User: The target is the glycine cleavage system transcriptional repressor from Nevskiaceae.

Target sequence: MSAQDSLLSISVLARARANIPLELFRAIRERGCEVEDCRIAPIGDRLAANLVVSGNWSALGRLETALPGIAQKLDLQVRFERCGPREQNPEFRPYAADVIAPQQPDLLVHLLEFFASQDVEVAEISTQKYASNYTGAEMCSVQMVLHVPVNQHPQALRESFMDLCDDLNADGMLDPIKT

Starting minibinder sequence: SDYRERAMEALEEFFEAAAEFVDLIAAAVENPWEFDDDILAALQRIFSTKKELEEIFEEYPDDPDLDAFLELFKSAMDELRAVVQRIVEEANNN

A model of the two together, with the target as the first chain:
Amino acid sequence: MSAQDSLLSISVLARARANIPLELFRAIRERGCEVEDCRIAPIGDRLAANLVVSGNWSALGRLETALPGIAQKLDLQVRFERCGPREQNPEFRPYAADVIAPQQPDLLVHLLEFFASQDVEVAEISTQKYASNYTGAEMCSVQMVLHVPVNQHPQALRESFMDLCDDLNADGMLDPIKT
Amino acid sequence: SDYRERAMEALEEFFEAAAEFVDLIAAAVENPWEFDDDILAALQRIFSTKKELEEIFEEYPDDPDLDAFLELFKSAMDELRAVVQRIVEEANNN
């Protein structure tokens, strides 16, 4: 990305179809823009995509101009807005948390409340539900990416997290992400 | 074809012509005679697409789908004026 480039945030929601990512990336590249960051995943029977793209002012203008037509042609819901670069904050270290628990009310709320109480930012969450092979009980698997303050005591945080997991009848892991 | 499609095509062409014009006048600071015909052609494309867009916006003033194109066009005109002014100021200082 050159120093003259600007950024555009794009959110897409559509019925899931295999060709949508390719068609979207082609349209971006045809107008001289590049994908800088991308998250694409199925959510229910939908495809959800969140992108950040870069280009000079005229390339982004051409893309912004074309996006409504692309959305209509491909039957997408599209929103877009100029944005800034990702803020870099060296006061945090990335951690991964993994939790497996029985399906229960407010599981995610309890996890989010815990990390908020520890001044830990939750940057990403992914969940999956499945049935236990042994009991048939409905289970939830939760993966989180966390931003832990560098002045935080990691062992104390891990111990508090494990206590929470015990209270939730959950198996948990909390480890730093190597960068 | 659909006037919204015409507006989209004209606005994409406007951005292409404006980018070319800016590149040419920046290059022409050193060699104005070398680029006079290319600069004029890019400017004519800018004016042609601008005129078409203004006619569409004027003919369909209540279409909310065109409001987004109108805002992009206004922002692009402001950016173009700012870039051109900066180039002219730089040339006058040298």

All structures and effects on binding here are computed predictions, not measurements.

Is L72M a favourable change for binding the target?

Expert: No, it is predicted to be unfavourable. Leu72, on binder helix 3, rests against the target's Glu64. With the longer, more flexible methionine there is no reliable model of the complex, so the starting design remains the template, the sequence on which the next step builds.

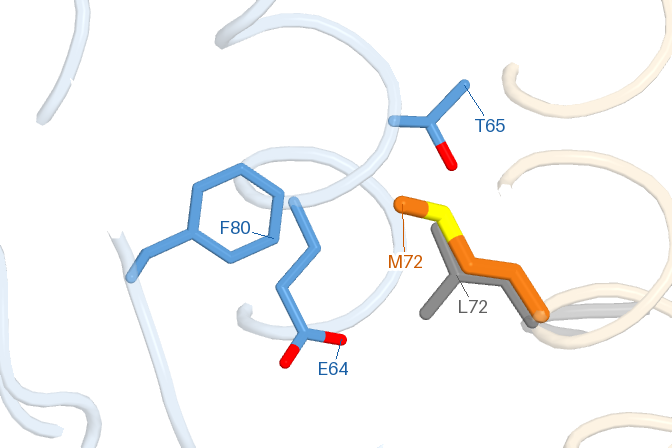
L72M beside target Glu64, Thr65 and Phe80, with the old side chain in gray, the new one in orange and target residues in blue. In every panel, a dashed line is a polar contact in that particular model; the discussion ignores those that don't recur across predictions.

User: Tighter or looser binding after A19R?

Expert: Looser, by prediction. Ala19, on binder helix 1, only grazes target Ser58, and the arginine variant cannot be placed with confidence. A long, charged side chain may not fit there. The template keeps alanine.

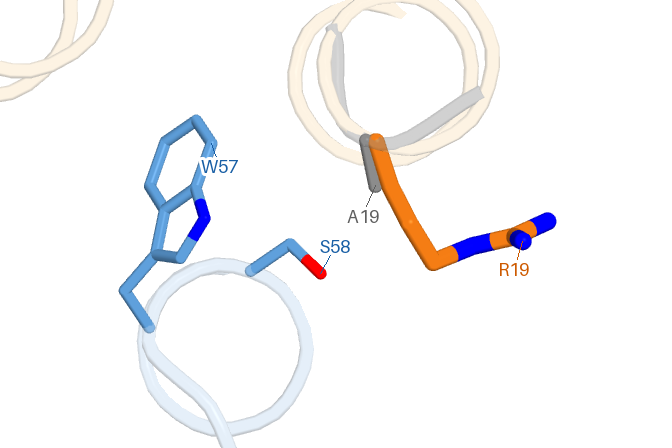
A19R laid onto the template's pose, near target Trp57 and Ser58.

User: Is F69R/E79Q harmful or helpful to the complex?

Expert: Harmful, as modelled, so neither mutation is kept. On binder helix 3, Phe69 lies against target Thr65 and Glu79 against target Trp57. Replacing the ring with a charged group while neutralising the acid leaves the binding mode uncertain, and either change could be responsible.

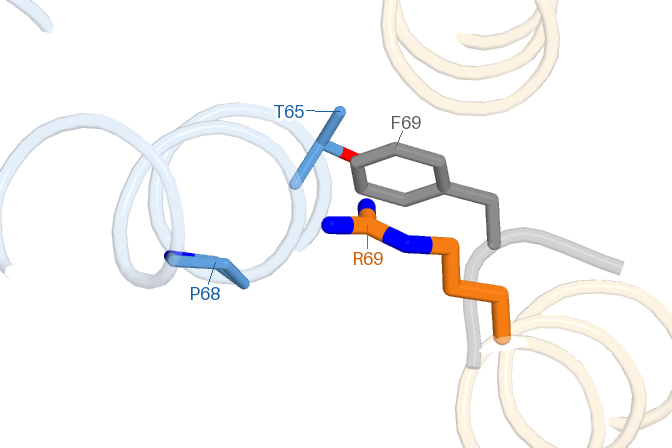
F69R with target Thr65 and Pro68.

User: Is the V22Y variant predicted to bind more strongly?

Expert: No, it is predicted to bind more weakly. Val22, on binder helix 1, just brushes target Trp57, and the variant finds no convincing placement. Tyrosine's much larger ring may crowd the tryptophan. Valine stays.

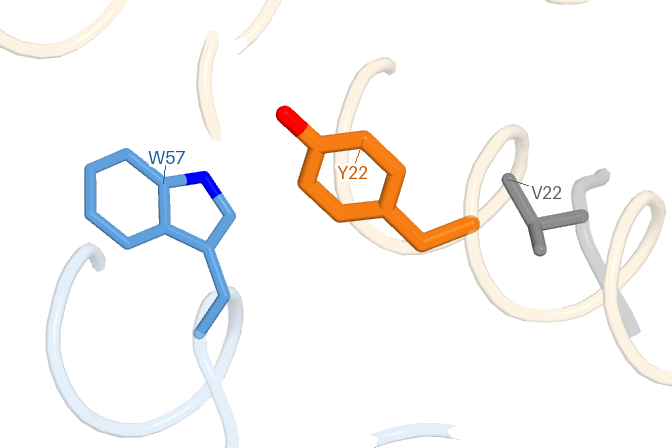
V22Y next to target Trp57.

User: Could you say whether M8A is a favourable change?

Expert: Yes, the prediction is favourable. Met8, on binder helix 1, lies against target Thr65 and Ala66, whereas alanine only skims Thr65. Less contact does not itself explain a gain, though a small, helix-favouring residue may let its neighbours settle better. M8A enters the template.

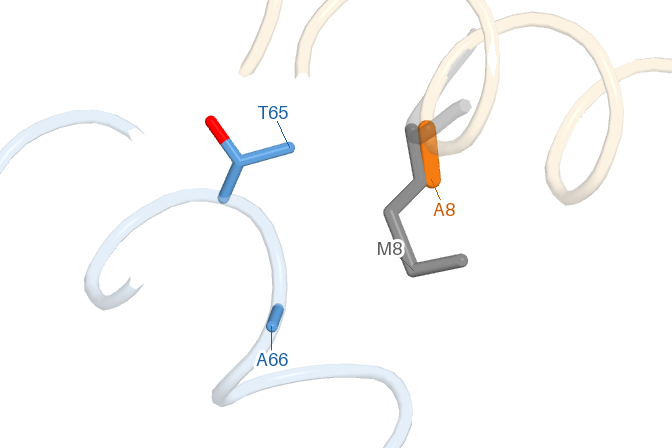
M8A beside target Thr65 and Ala66.

User: Tighter or looser after A8Q/F15N?

Expert: Far looser, by prediction. On binder helix 1, Ala8 hardly reaches target Thr65, but Phe15 spreads across target Trp57, Ser58, Gly61 and Arg62. The variant has no dependable bound structure. Losing that broad nonpolar contact is a plausible cause, although this step does not separate the mutations. Both are dropped.

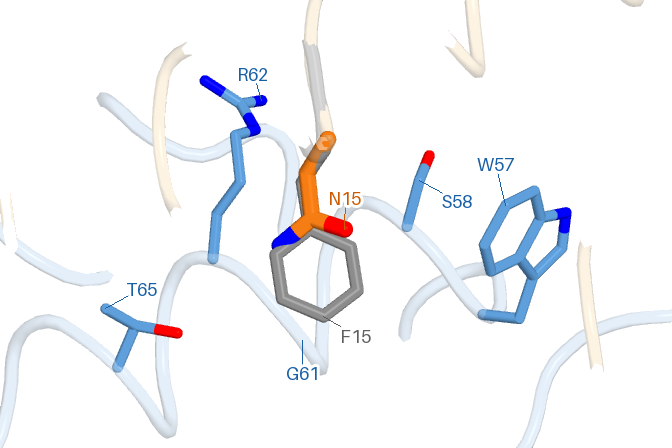
F15N laid onto the template's pose, among target Trp57, Ser58, Gly61, Arg62 and Thr65.

User: Is A76G harmful or helpful to the complex?

Expert: Helpful, as computed. Position 76, on binder helix 3, makes only glancing contact with target Trp57 as either alanine or glycine. The contacts do not explain the gain, and glycine usually costs helix stability. The template now carries M8A/A76G.

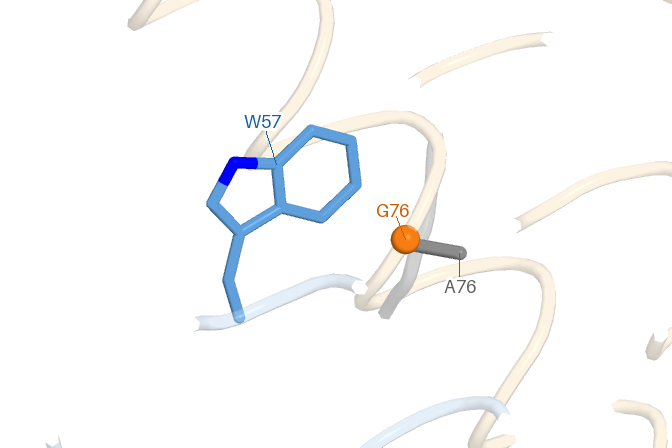
A76G near target Trp57.

User: Is E12W/F15N predicted to bind more strongly?

Expert: No, it is expected to bind much more weakly. Glu12, on binder helix 1, forms a salt bridge with target Arg31 and leans on target Thr65. Tryptophan cannot supply that charge, and asparagine lacks the nonpolar surface of binder Phe15. No reliable complex emerges, and each mutation's share is unclear. The template is unchanged.

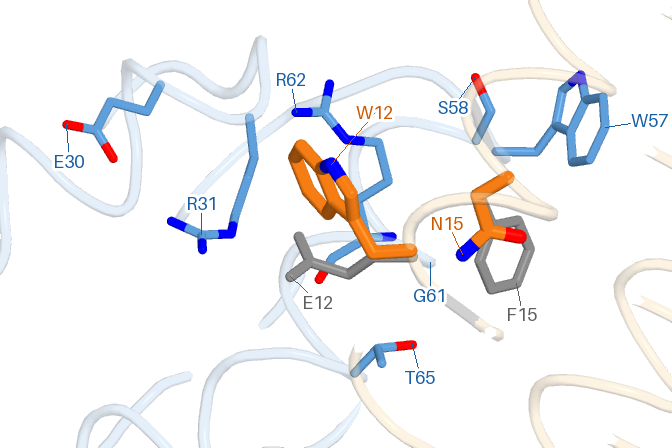
E12W/F15N laid onto the template's pose, with target residues including Arg31, Trp57, Arg62 and Thr65.

User: Is F15H a favourable change for binding?

Expert: No, it is predicted to be strongly unfavourable. Binder Phe15 covers target Trp57, Ser58, Gly61 and Arg62, and histidine alone is enough to leave the docking uncertain. Because Gly61 has no side chain, it probably leaves a hollow that suits a nonpolar group better than histidine's polar ring. Phenylalanine stays.

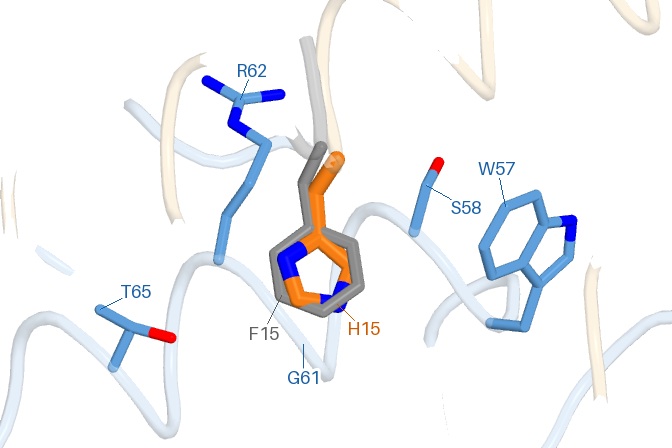
F15H among target Trp57, Ser58, Gly61, Arg62 and Thr65.

User: Tighter or looser after L11H/E79V?

Expert: Much looser, as modelled. Leu11, on binder helix 1, meets target Thr65, while binder Glu79 lies along target Trp57. The variant cannot be placed reliably. Histidine adds polarity, and valine is short and a poor helix former, so either could contribute. Neither is carried forward.

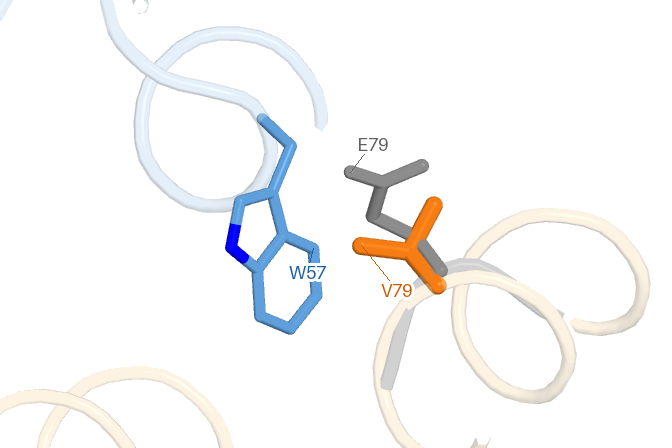
E79V laid onto the template's pose, beside target Trp57.

User: Is F15S harmful or helpful?

Expert: Very harmful, by prediction, and it is not kept. Small, polar serine presumably leaves bare the target patch around Gly61 that binder Phe15 covers, and no convincing bound arrangement remains.

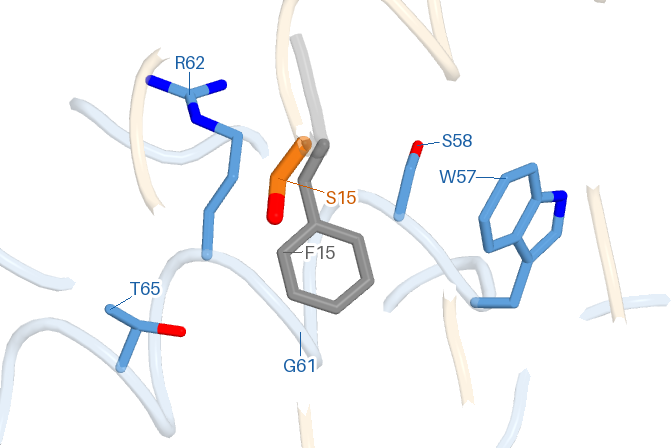
F15S laid onto the template's pose, facing target Trp57, Ser58, Gly61, Arg62 and Thr65.

User: Is the F15L variant predicted to bind more strongly?

Expert: No, its predicted binding is comparable. Leucine keeps contact with target Gly61 and Arg62, loses Trp57 and makes a backbone hydrogen bond to Ser58. Elsewhere, binder Leu72 gains contact with target Thr65, while the template's Glu16 loses its packing and salt bridge with target Arg62, and binder Leu80 leaves target Trp57.

Set against histidine and serine, this suggests that position 15 needs hydrophobic bulk more than aromaticity. With no clear gain, the template keeps Phe15.

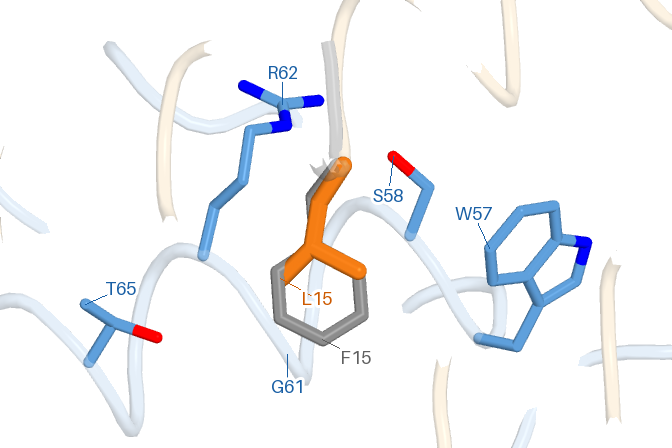
F15L among target Trp57, Ser58, Gly61, Arg62 and Thr65.

User: On the present template, is L72M a favourable change?

Expert: No, the prediction is strongly unfavourable. Methionine keeps leucine's contact with target Glu64 and also reaches target Phe80. However, binder Phe15 loses target Ser58, and binder Phe69 loses target Thr65. The longer side chain may gain its extra contact by shifting the rest of the interface. Leucine stays.

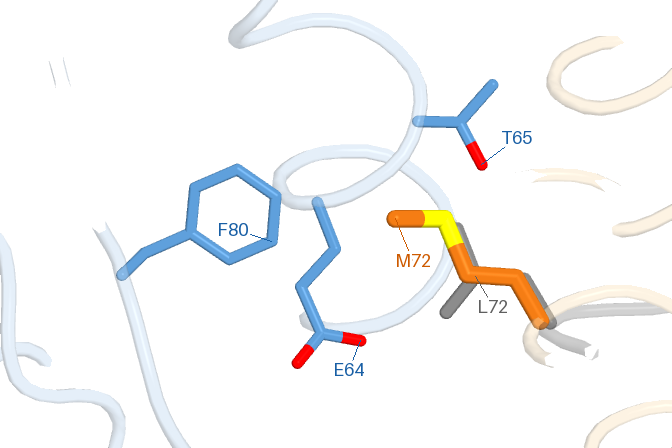
L72M with target Glu64, Thr65 and Phe80.

User: Tighter or looser after F69A/E79L?

Expert: Far looser, as computed. Alanine removes the binder ring that rests on target Thr65, and leucine replaces the acid beside target Trp57. There is no trustworthy structure to show which matters more, and the template stands.

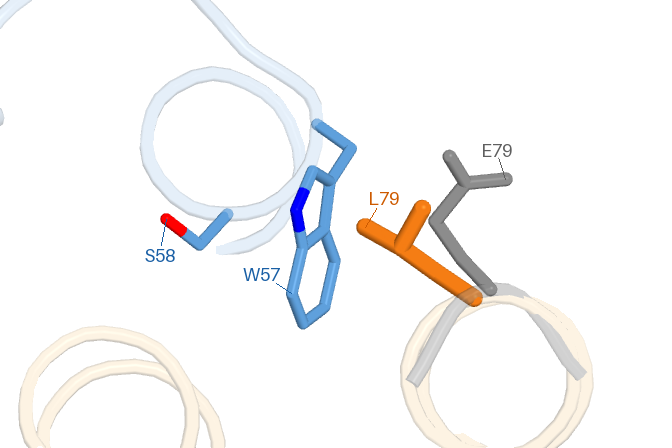
E79L laid onto the template's pose, near target Trp57 and Ser58.

User: Is L11H alone harmful or helpful?

Expert: Very harmful, as modelled, so it is dropped. Binder Leu11 sits against target Thr65, and with histidine the complex is no longer well defined. A polar ring probably suits that packing less than an aliphatic side chain does. This mutation could account for the L11H/E79V result by itself, leaving the effect of E79V unknown.

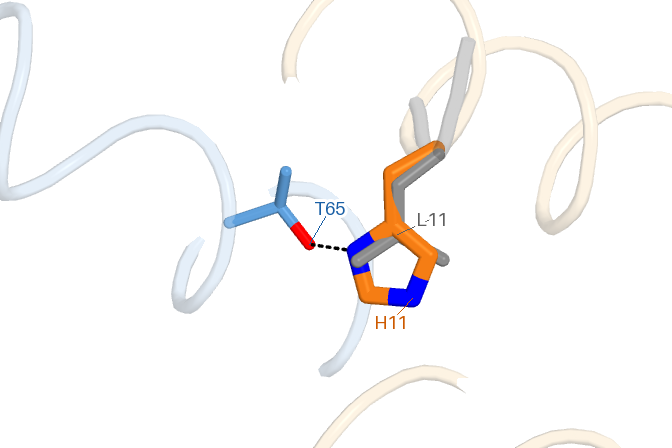
L11H next to target Thr65.

User: Is L11K/E12Q predicted to bind more strongly?

Expert: No, it is expected to bind far more weakly, with no reliable placement. Lysine brings a charge to where binder Leu11 meets target Thr65, and glutamine removes the charge that pairs binder Glu12 with target Arg31. Both are plausible costs, and neither mutation is kept.

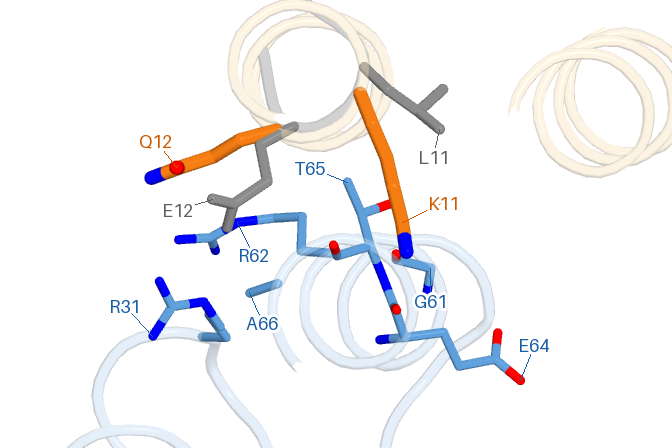
L11K/E12Q laid onto the template's pose, with target residues including Arg31, Arg62 and Thr65.

User: Could you say whether F14W/D65Q is favourable for binding?

Expert: Yes, it is predicted to be favourable. Neither Phe14 on binder helix 1 nor Asp65 on binder helix 3 has a steady contact with the target. Afterwards, binder Trp14 brushes target Trp57, and binder Gln65 rests against target Pro68. The larger ring and the longer, uncharged side chain may extend the interface, though their contributions cannot be separated. Both join the template.

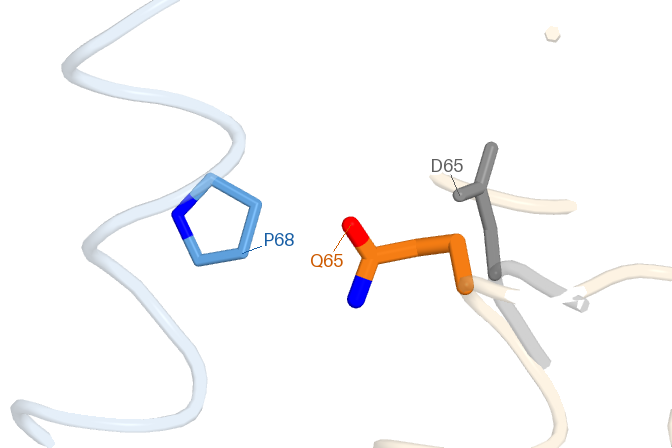
D65Q beside target Pro68.

User: Which design ranks best overall?

Expert: The M8A/F14W/D65Q/A76G variant, which has a confidently modelled interface and far better predicted binding than the start.

Its sequence: SDYRERAAEALEEWFEAAAEFVDLIAAAVENPWEFDDDILAALQRIFSTKKELEEIFEEYPDDPQLDAFLELFKSGMDELRAVVQRIVEEANNN

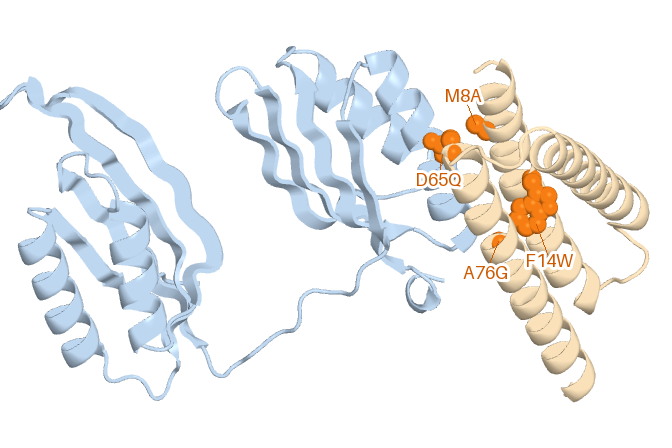
The whole final complex, with the target in pale blue, the binder in pale orange and side chains that differ from the start as orange spheres.

User: What does this target want from a binder?

Expert: The predictions favour binder helices 1 and 3 covering the target's helical surface from Trp57 to Pro68. The clearest needs are hydrophobic: leucine at binder position 11 against target Thr65, and phenylalanine or leucine at 15 over target Gly61 and Arg62. Nearby, binder Glu12 and Glu16 form salt bridges with target Arg31 and Arg62 respectively, suggesting that acids suit these positions, though neither is changed alone.

On helix 3, they favour leucine at 72 against target Glu64. The best design also sets Phe69 on target Thr65, and Ala18, Glu79, Leu80 and Val83 around target Trp57. Small residues are favoured at binder positions 8 and 76, as is the binder pair Trp14 and Gln65.

The changes to avoid, by prediction, are polar residues at binder positions 11 and 15, bulky replacements such as Arg19 or Tyr22, methionine at 72, and replacing Phe69 and Glu79 together.